The target was a bacterial acyltransferase. The site examined lay near its N-terminus, on a surface of short helices and loops that mixed hydrophobic and charged side chains.

Target sequence: MRNYLRDDCMTKWNRVLPFCDLLFDRWEKAEYLGFGHGSSIYDSSMVFGKVKVGESTWIGPHTILDGSGGLTIGSYCSISAGVQIYSHDSVQWAVSGGKAEYEYQPVSIGDRCYIGPNTIIVKGVNIGDGCVIGAQSLVDRDVPAGSRAWGSPVKIIDNFDGVDDC

Starting design, a 72-residue minibinder: SDDEAMYSAVRKMSRARELARRLRRNPDDEATRRELRQAAREAAEVFRKHPDDPDIQILRYQALRLLYKYSN

Modelled complex:
């Protein structure tokens, strides 16, 4: 079975993927998770807790969607490979030697956002509609709608759709 | 050959999954429903002949689930 699925994917898509991404359907996984119509998510992507995703959002391989503190992603988003979104952390738990609890804060990403590969988004961050986040960014603050931003820590470079010009 | 039958079954399974996405958008499309069921049934029949391959039986189960979900 592995060779048949591998060969079919190569013939149809000119790609070689991990076996589970050939065996399981990305759109059916998104449907099981209650994501909006047309959304897809790779088998290698992990989903924790309460995660809401709108319509036609593409979620790349090897992503982490941590909804332990709540996570909402809008419609028509591209969440690139290796993106990690955390709605909780164990910082105070670790430094206290297990005496403090985990900390939870929701993350929101609006509609029509591009999140570049291997970007990390920390708890409590709100990204507005129409944002473009560069690859390998650390998003440790809110990003206003229509922004382009990148870096570790992230810097907001410009408004993509000219909102500042109005 | 057995290889040709298996490649055909894998393509039919891929087609059935594509048609399922269409039916989620338009559930009343009877022509698409019939094509999905035929493709999934043909794929499942080939997969059934390999009871000693657990990966084939996983894919057979998924084909049977499509038949059940889109019955009538």
């Amino acid at each position: 079975m592995r060779n048949y699925l591998r060969d079919d994917c190569m013939t149809k898509w000119n790609r070689v993927l991990p076996f589970c991404d050939l065996l399981f359907d990305r759109w059916e996984k998104a449907e099981y998770l209650g994501f909006g119509h047309g959304s897809s998510i790779y088998d290698s992507s992990m989903v924790f807790g309460k995660v809401k995703v709108g319509e036609s959002t593409w979620i790349g391989p090897h992503t982490i969607l941590d909804g332990s503190g709540g996570l909402t992603i809008g419609s028509y988003c591209s969440i690139s490979a290796g993106v990690q979104i955390y709605s909780h952390d164990s910082v105070q738990w670790a430094v206290s030697g297990g005496k403090a609890e985990y900390e939870y804060q929701p993350v929101s990403i609006g509609d029509r956002c591009y999140i570049g590969p291997n970007t990390i988004i920390v708890k409590g961050v709100n990204i507005g509609d129409g944002c473009v986040i560069g690859a390998q960014s650390l998003v440790d603050r809110d990003v206003p709608a229509g922004s382009r931003a990148w870096g570790s820590p992230v810097k907001i470079i410009d408004n993509f759709d000219g909102v500042d010009d109005c | 050959s057995d290889d040709e039958a298996m490649y055909s079954a894998v393509r039919k399974m891929s087609r059935a999954r594509e048609l399922a996405r269409r039916l989620r958008r338009n559930p009343d499309d009877e022509a698409t429903r019939r094509e999905l069921r035929q493709a999934a049934r043909e794929a499942a029949e080939v997969f059934r002949k390999h009871p000693d391959d657990p990966d084939i039986q996983i894919l057979r189960y998924q084909a049977l689930r499509l038949l059940y979900k889109y019955s009538n």

All structures were predicted, and each effect came from comparing modelled interfaces, with nothing measured experimentally. In each round, a script made a few swaps in the parent, meaning the best design so far.

## Round 1: M6W and R25H

Both swaps were in the binder's first helix. The starting design had no dependable pose on the target, so neither M6 nor R25 had known contacts. Incorporating M6W and R25H was predicted to reduce affinity, and the parent stayed. The variant could not be placed reliably either, leaving no contacts to explain the drop.

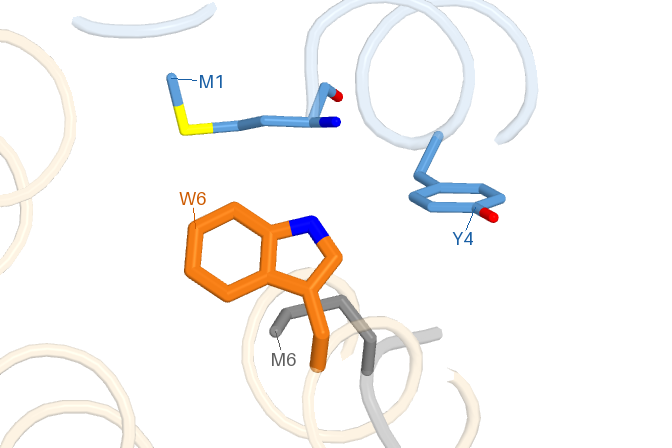
Binder swap M6W near target M1 and Y4, with the old side chain in gray, the new one in orange and target residues in blue. Dashes in these pictures mark polar contacts in a single prediction; the description keeps to bonds found in a majority of the models.

## Round 2: M6W and F47M

M6W was paired with F47M, which traded an aromatic ring in helix 2 for a flexible side chain. Neither old residue had an established partner. The variant was predicted to bind less avidly than the parent and was dropped. Its pose remained uncertain. Tryptophan at position 6 had now featured in two losses, though never alone.

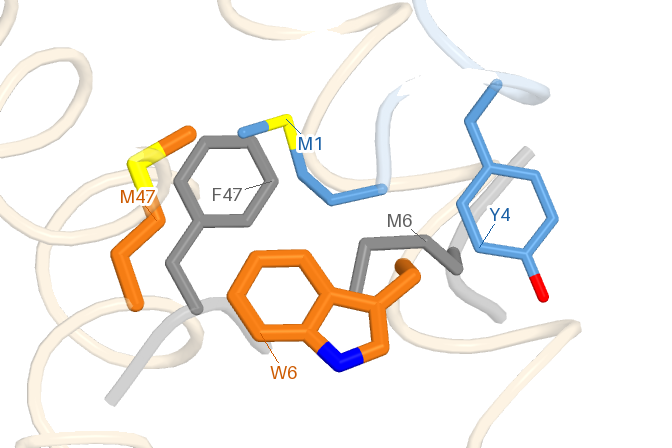
Binder swaps M6W and F47M, shown with target M1 and Y4.

## Round 3: Y7D, R25K and R65G

Y7D and R25K changed helix 1, and R65G changed helix 3, all at positions without assignable contacts. In the model, the trio appeared to impair binding, so the parent was kept. No clear pose emerged. Glycine tends to destabilize helices, but its share could not be separated from that of the added negative charge.

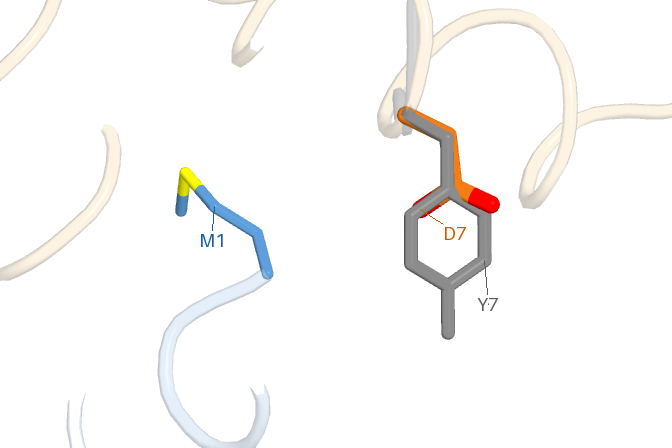
Binder swap Y7D near target M1, with the old binder laid onto the new pose.

## Round 4: R21K and R65M

R21K kept a positive charge in helix 1, while R65M removed one from helix 3. What either arginine touched was unknown. Relative to the parent, the pair seemed to disfavor the predicted complex and was discarded. With the binder's placement still unsettled, no structural reason could be given.

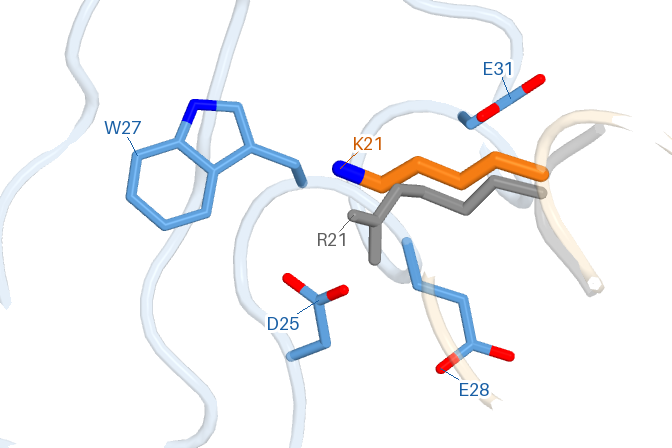
Binder swap R21K near target D25, W27, E28 and E31, with the old binder laid onto the new pose.

## Round 5: R21A and R25E

These swaps removed one positive charge and reversed another, a turn apart in helix 1. Neither arginine had a defined partner. R21A with R25E was expected to weaken binding, and the parent stood. A more negative binder might suit the site's acidic residues poorly, but there was no reliable pose to support that idea.

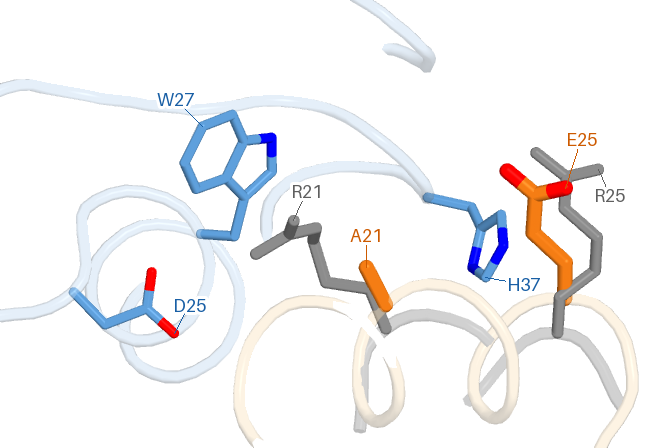
Binder swaps R25E and R21A, shown with target D25, W27 and H37.

## Round 6: R24I, D53M and L59M

R24I in helix 1 and D53M in a loop replaced charges with hydrophobic groups, while L59M made a conservative change in helix 3. The old residues' contacts were undetermined. Predicted binding after these swaps was reduced, so none was kept. The added hydrophobic surface did not settle the binder into a pose.

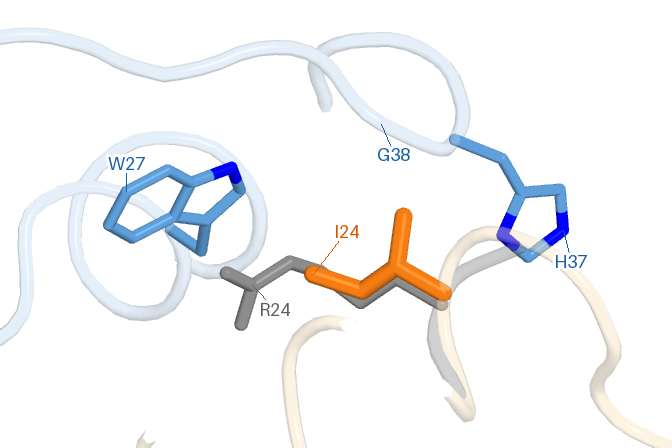
Binder swap R24I near target W27, H37 and G38, with the old binder laid onto the new pose.

## Round 7: Y7R and I56A

Y7R put a positive charge in helix 1, and I56A trimmed a side chain in helix 3. Neither old residue had known contacts. Incorporating both was predicted to boost affinity greatly, and the variant became the parent.

The binder now had a well-defined pose. Its R7 packed against target Y4 and formed a salt bridge with target D7, while its A56 only grazed target M1. Arginine can lay its long side chain against a ring while pairing with a carboxylate, which may explain why it suited a position where aspartate had not helped. The smaller A56 may also have let helix 3 approach more closely. Neither swap was tested alone.

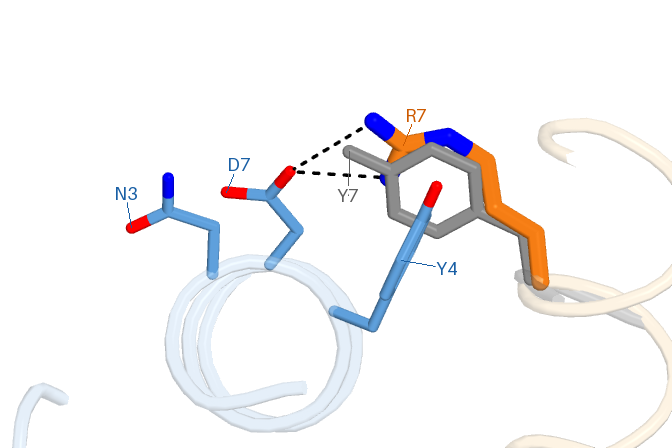
Binder swap Y7R near target N3, Y4 and D7.

## Round 8: R11M and R17I

Both swaps made helix 1 more hydrophobic. Binder R11 had only brushed target D8, whereas R17 had hydrogen-bonded to the backbone of target L23 and packed against D25. The variant was predicted to bind far less avidly than the parent and was rejected.

The defined pose was lost. Isoleucine has no side-chain hydrogen-bond donor, so losing R17's hold on the target backbone was a plausible cause, although R11M could have contributed.

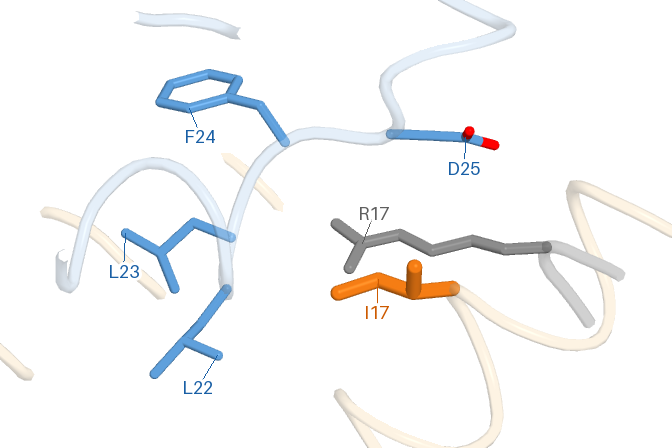
Binder swap R17I near target L22, L23, F24 and D25.

## Round 9: R7L and Q62D

Binder R7 had rested on target Y4 and paired with target D7. Q62, in helix 3, had made only glancing contact with target L23 and F24. Together, R7L and Q62D appeared to impair modelled binding severely, and the parent remained.

The variant had no trustworthy pose. Leucine could not reproduce the salt bridge, and aspartate would have brought a negative charge beside hydrophobic residues in an otherwise acidic region. Either change might have been responsible.

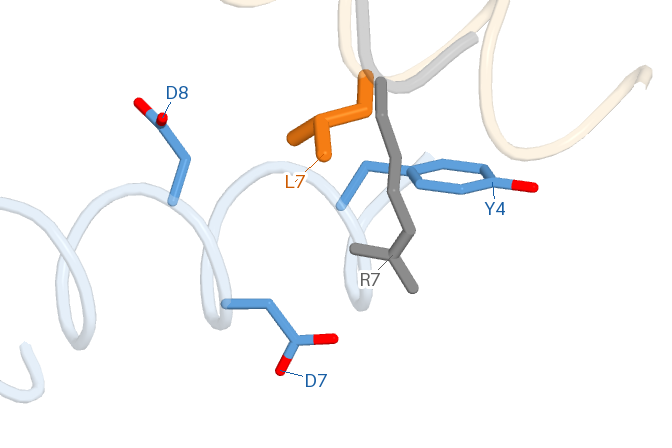
Binder swap R7L near target Y4, D7 and D8.

## Round 10: M6R, D53Y and Q62K

Binder M6 had packed against target M1 and Y4. Loop residue D53 had just reached target M1, and Q62 had skimmed L23 and F24. Relative to the parent, M6R, D53Y and Q62K seemed to disfavor the predicted complex strongly, and all were dropped.

Again the pose dissolved. Arginine probably fitted poorly where methionine had made hydrophobic contacts. Both charges had now been tried at position 62 in losing variants, though always alongside other suspect swaps.

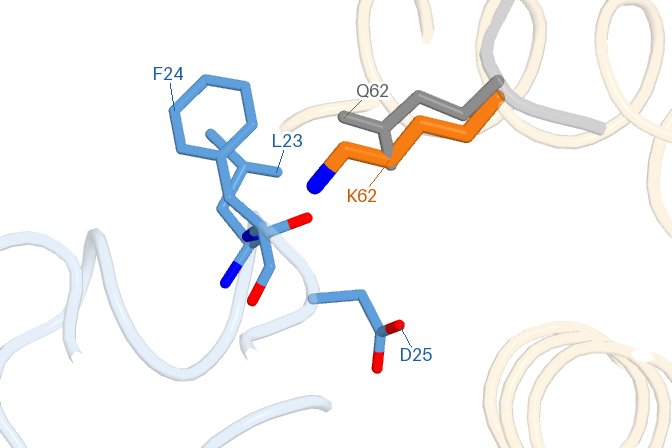
Binder swap Q62K near target L23, F24 and D25, with the variant laid onto the parent's pose.

## Round 11: E18D and R21Y

In helix 1, E18 had formed a salt bridge with target K12, while R21 had paired with target D25 and packed against W27. E18D with R21Y was expected to weaken binding, so the parent was retained.

Binder D18 kept the bridge to K12. Y21 packed against target W27, H37 and G38 but gave up the bridge to D25. The extra packing perhaps failed to repay the lost charge pair, though shortening residue 18 may also have had a cost.

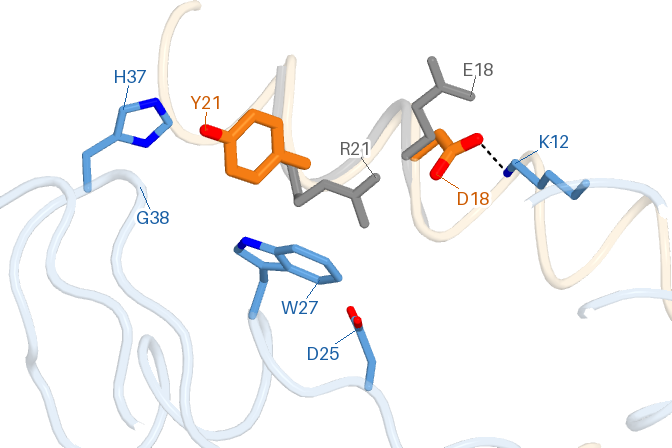
Binder swaps R21Y and E18D, shown with target K12, D25, W27, H37 and G38.

## Round 12: R11S, R15D and R24Y

Three arginines in helix 1 were replaced. R11 had lightly touched target D8, R15 had no consistent partner, and R24 had packed against and formed a salt bridge with target E31. Predicted binding after these swaps was improved, and the variant became the parent.

Binder S11 hydrogen-bonded to target K12, including through a backbone contact, and D15 formed a salt bridge with the same lysine. Y24 packed against target H37 and G38 and hydrogen-bonded to the H37 backbone. Elsewhere, binder S14 gained a hydrogen bond to target D8 and packing against W13, while binder D55 settled against L23.

Replacing two positive charges near K12 with a hydroxyl and an acid probably made that region more complementary. The tyrosine offered the target loop both a flat surface and a polar tip. The gain belonged to the three swaps jointly.

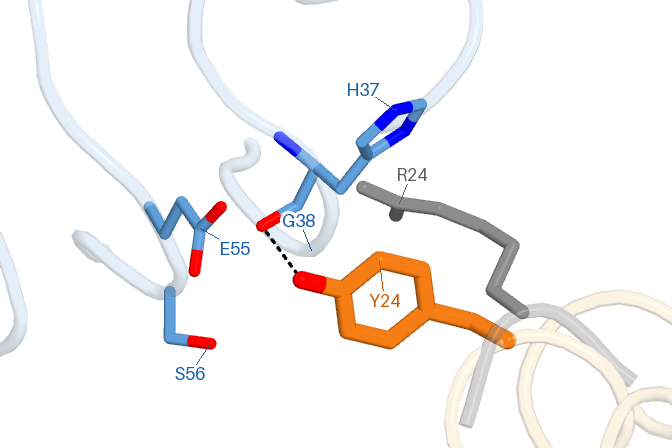
Binder swap R24Y near target H37, G38, E55 and S56, with the old binder laid onto the new pose.

## Round 13: D3E and F47V

Binder D3, at the start of helix 1, had hydrogen-bonded to and packed against target Y4. F47, in helix 2, had packed against target M1. Incorporating D3E and F47V was predicted to reduce affinity sharply, and the parent stayed.

The model no longer placed the binder with confidence. Glutamate kept the charge but may have overshot the hydrogen-bond geometry, while valine removed an aromatic surface that might also have supported the binder's fold. The two effects could not be separated.

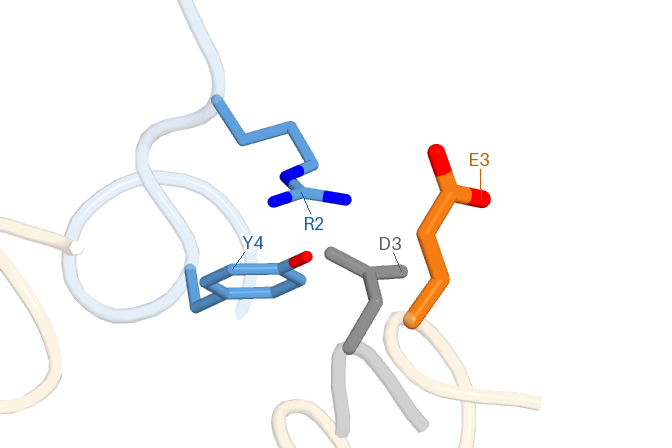
Binder swap D3E near target R2 and Y4.

## Round 14: A20R and Q62S

A20, in helix 1, had no lasting target contact. Q62, in helix 3, had grazed target L23, F24 and E28. The variant carrying A20R and Q62S was predicted to bind more avidly than the parent and replaced it.

Binder R20 formed a salt bridge with target D25 and packed against W27, and binder R17 gained its own bridge to D25. S62 hydrogen-bonded to target E28. Arginine seemed suited to an acid beside an aromatic ring, both beyond alanine's reach. A small neutral donor may likewise have fitted position 62 better than glutamine, aspartate or lysine, although neither swap was isolated.

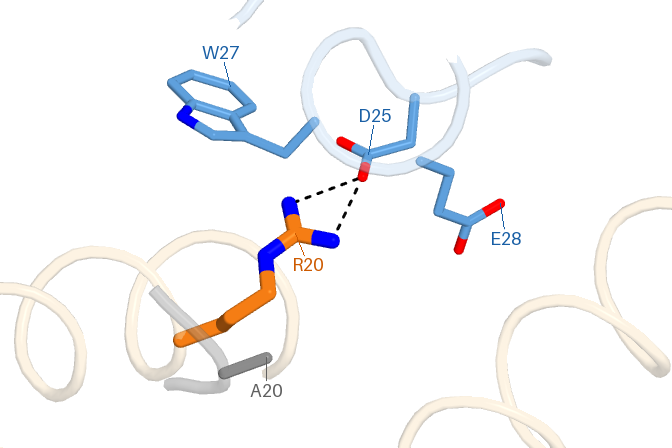
Binder swap A20R near target D25, W27 and E28.

## Round 15: S11G, Y24V and R65Q

In helix 1, S11 had hydrogen-bonded to target K12, and Y24 had packed against target W27, H37 and G38. R65, in helix 3, had only just touched target E28. In the model, S11G, Y24V and R65Q together appeared to impair binding, and they were not kept.

Binder G11 retained only the backbone hydrogen bond to K12, V24 reached only H37, and Q65 had no steady contact. Binder R17 also shifted its salt bridge from target D25 to E28. Losing the serine hydroxyl and the tyrosine's broad packing probably thinned the interface in two places.

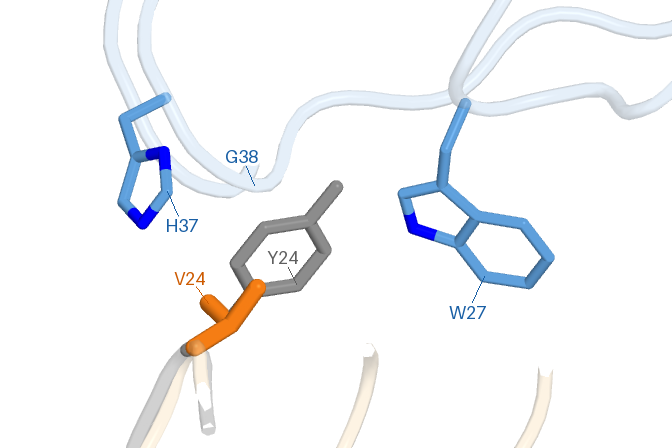
Binder swap Y24V near target W27, H37 and G38.

## Round 16: D3S, S14G and I58V

In helix 1, D3 had hydrogen-bonded to and packed against target Y4, while S14 had hydrogen-bonded to target D8 and K12 and packed against W13. I58, in helix 3, had rested on target L23 and F24. Relative to the parent, D3S, S14G and I58V seemed to disfavor the predicted complex, so the parent stood.

Binder S3 kept the hydrogen bond to Y4 but not the packing, and V58 still touched L23 and F24. G14 merely brushed D8 and K12. New packing of binder V10 on target M1 and binder E18 on target W13 did not compensate. The missing hydroxyl at position 14 was the most evident loss, though not a proven cause.

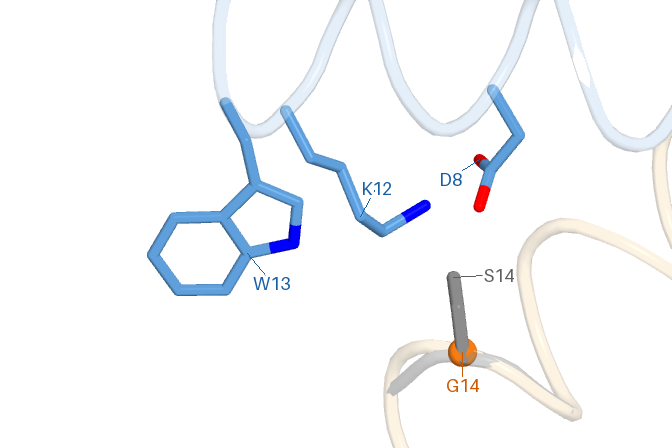
Binder swap S14G near target D8, K12 and W13.

## The best design and what the target wanted

The best design came from round 14 and carried Y7R, R11S, R15D, A20R, R24Y, I56A and Q62S. It had a confidently modelled interface and was predicted to bind far better than the start.

Final design: SDDEAMRSAVSKMSDARELRRRLYRNPDDEATRRELRQAAREAAEVFRKHPDDPDAQILRYSALRLLYKYSN

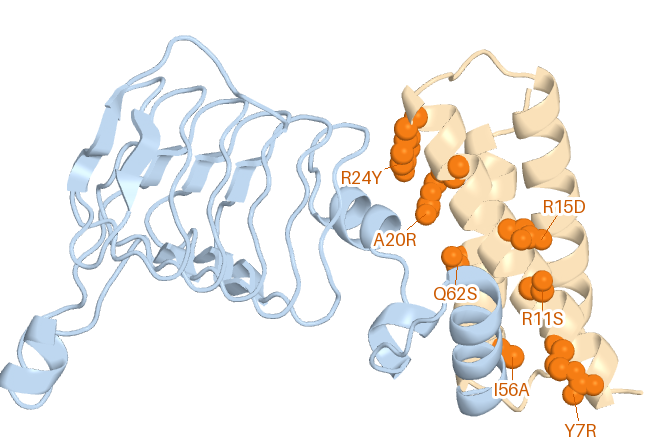
The whole final complex, with the target in pale blue, the binder in pale orange and side chains that differ from the start as orange spheres.

The predictions favored an interface carried by helices 1 and 3. Around target M1, Y4 and L5, they favored close packing from binder D3, M6, R7 and V10, with D3 also hydrogen-bonding to Y4. R7 still packed against Y4 in the final model, although its earlier salt bridge was no longer evident. Target D8 and K12 were best served by small hydroxyl side chains at binder positions 11 and 14, with an acid at 15 for the lysine.

Further along, the models favored arginines at binder positions 17 and 20 to pair with target D25, with R17 also bonding to the backbone of L22 and L23. Binder R20 and R21 lay against target W27, and a tyrosine at 24 spanned W27, H37 and G38. On helix 3, binder D55, I58 and L59 together covered the hydrophobic patch of target M1, F19, L23 and F24, while S62 and K69 supplied polar partners for target E28 and E31.

The predictions argued against hydrophobic replacements for binder R7 or R17, glycine at 11 or 14, a charge at 6 or 62, and smaller side chains at 24 or 47. Because every round combined swaps, these warnings applied most firmly to the combinations tried.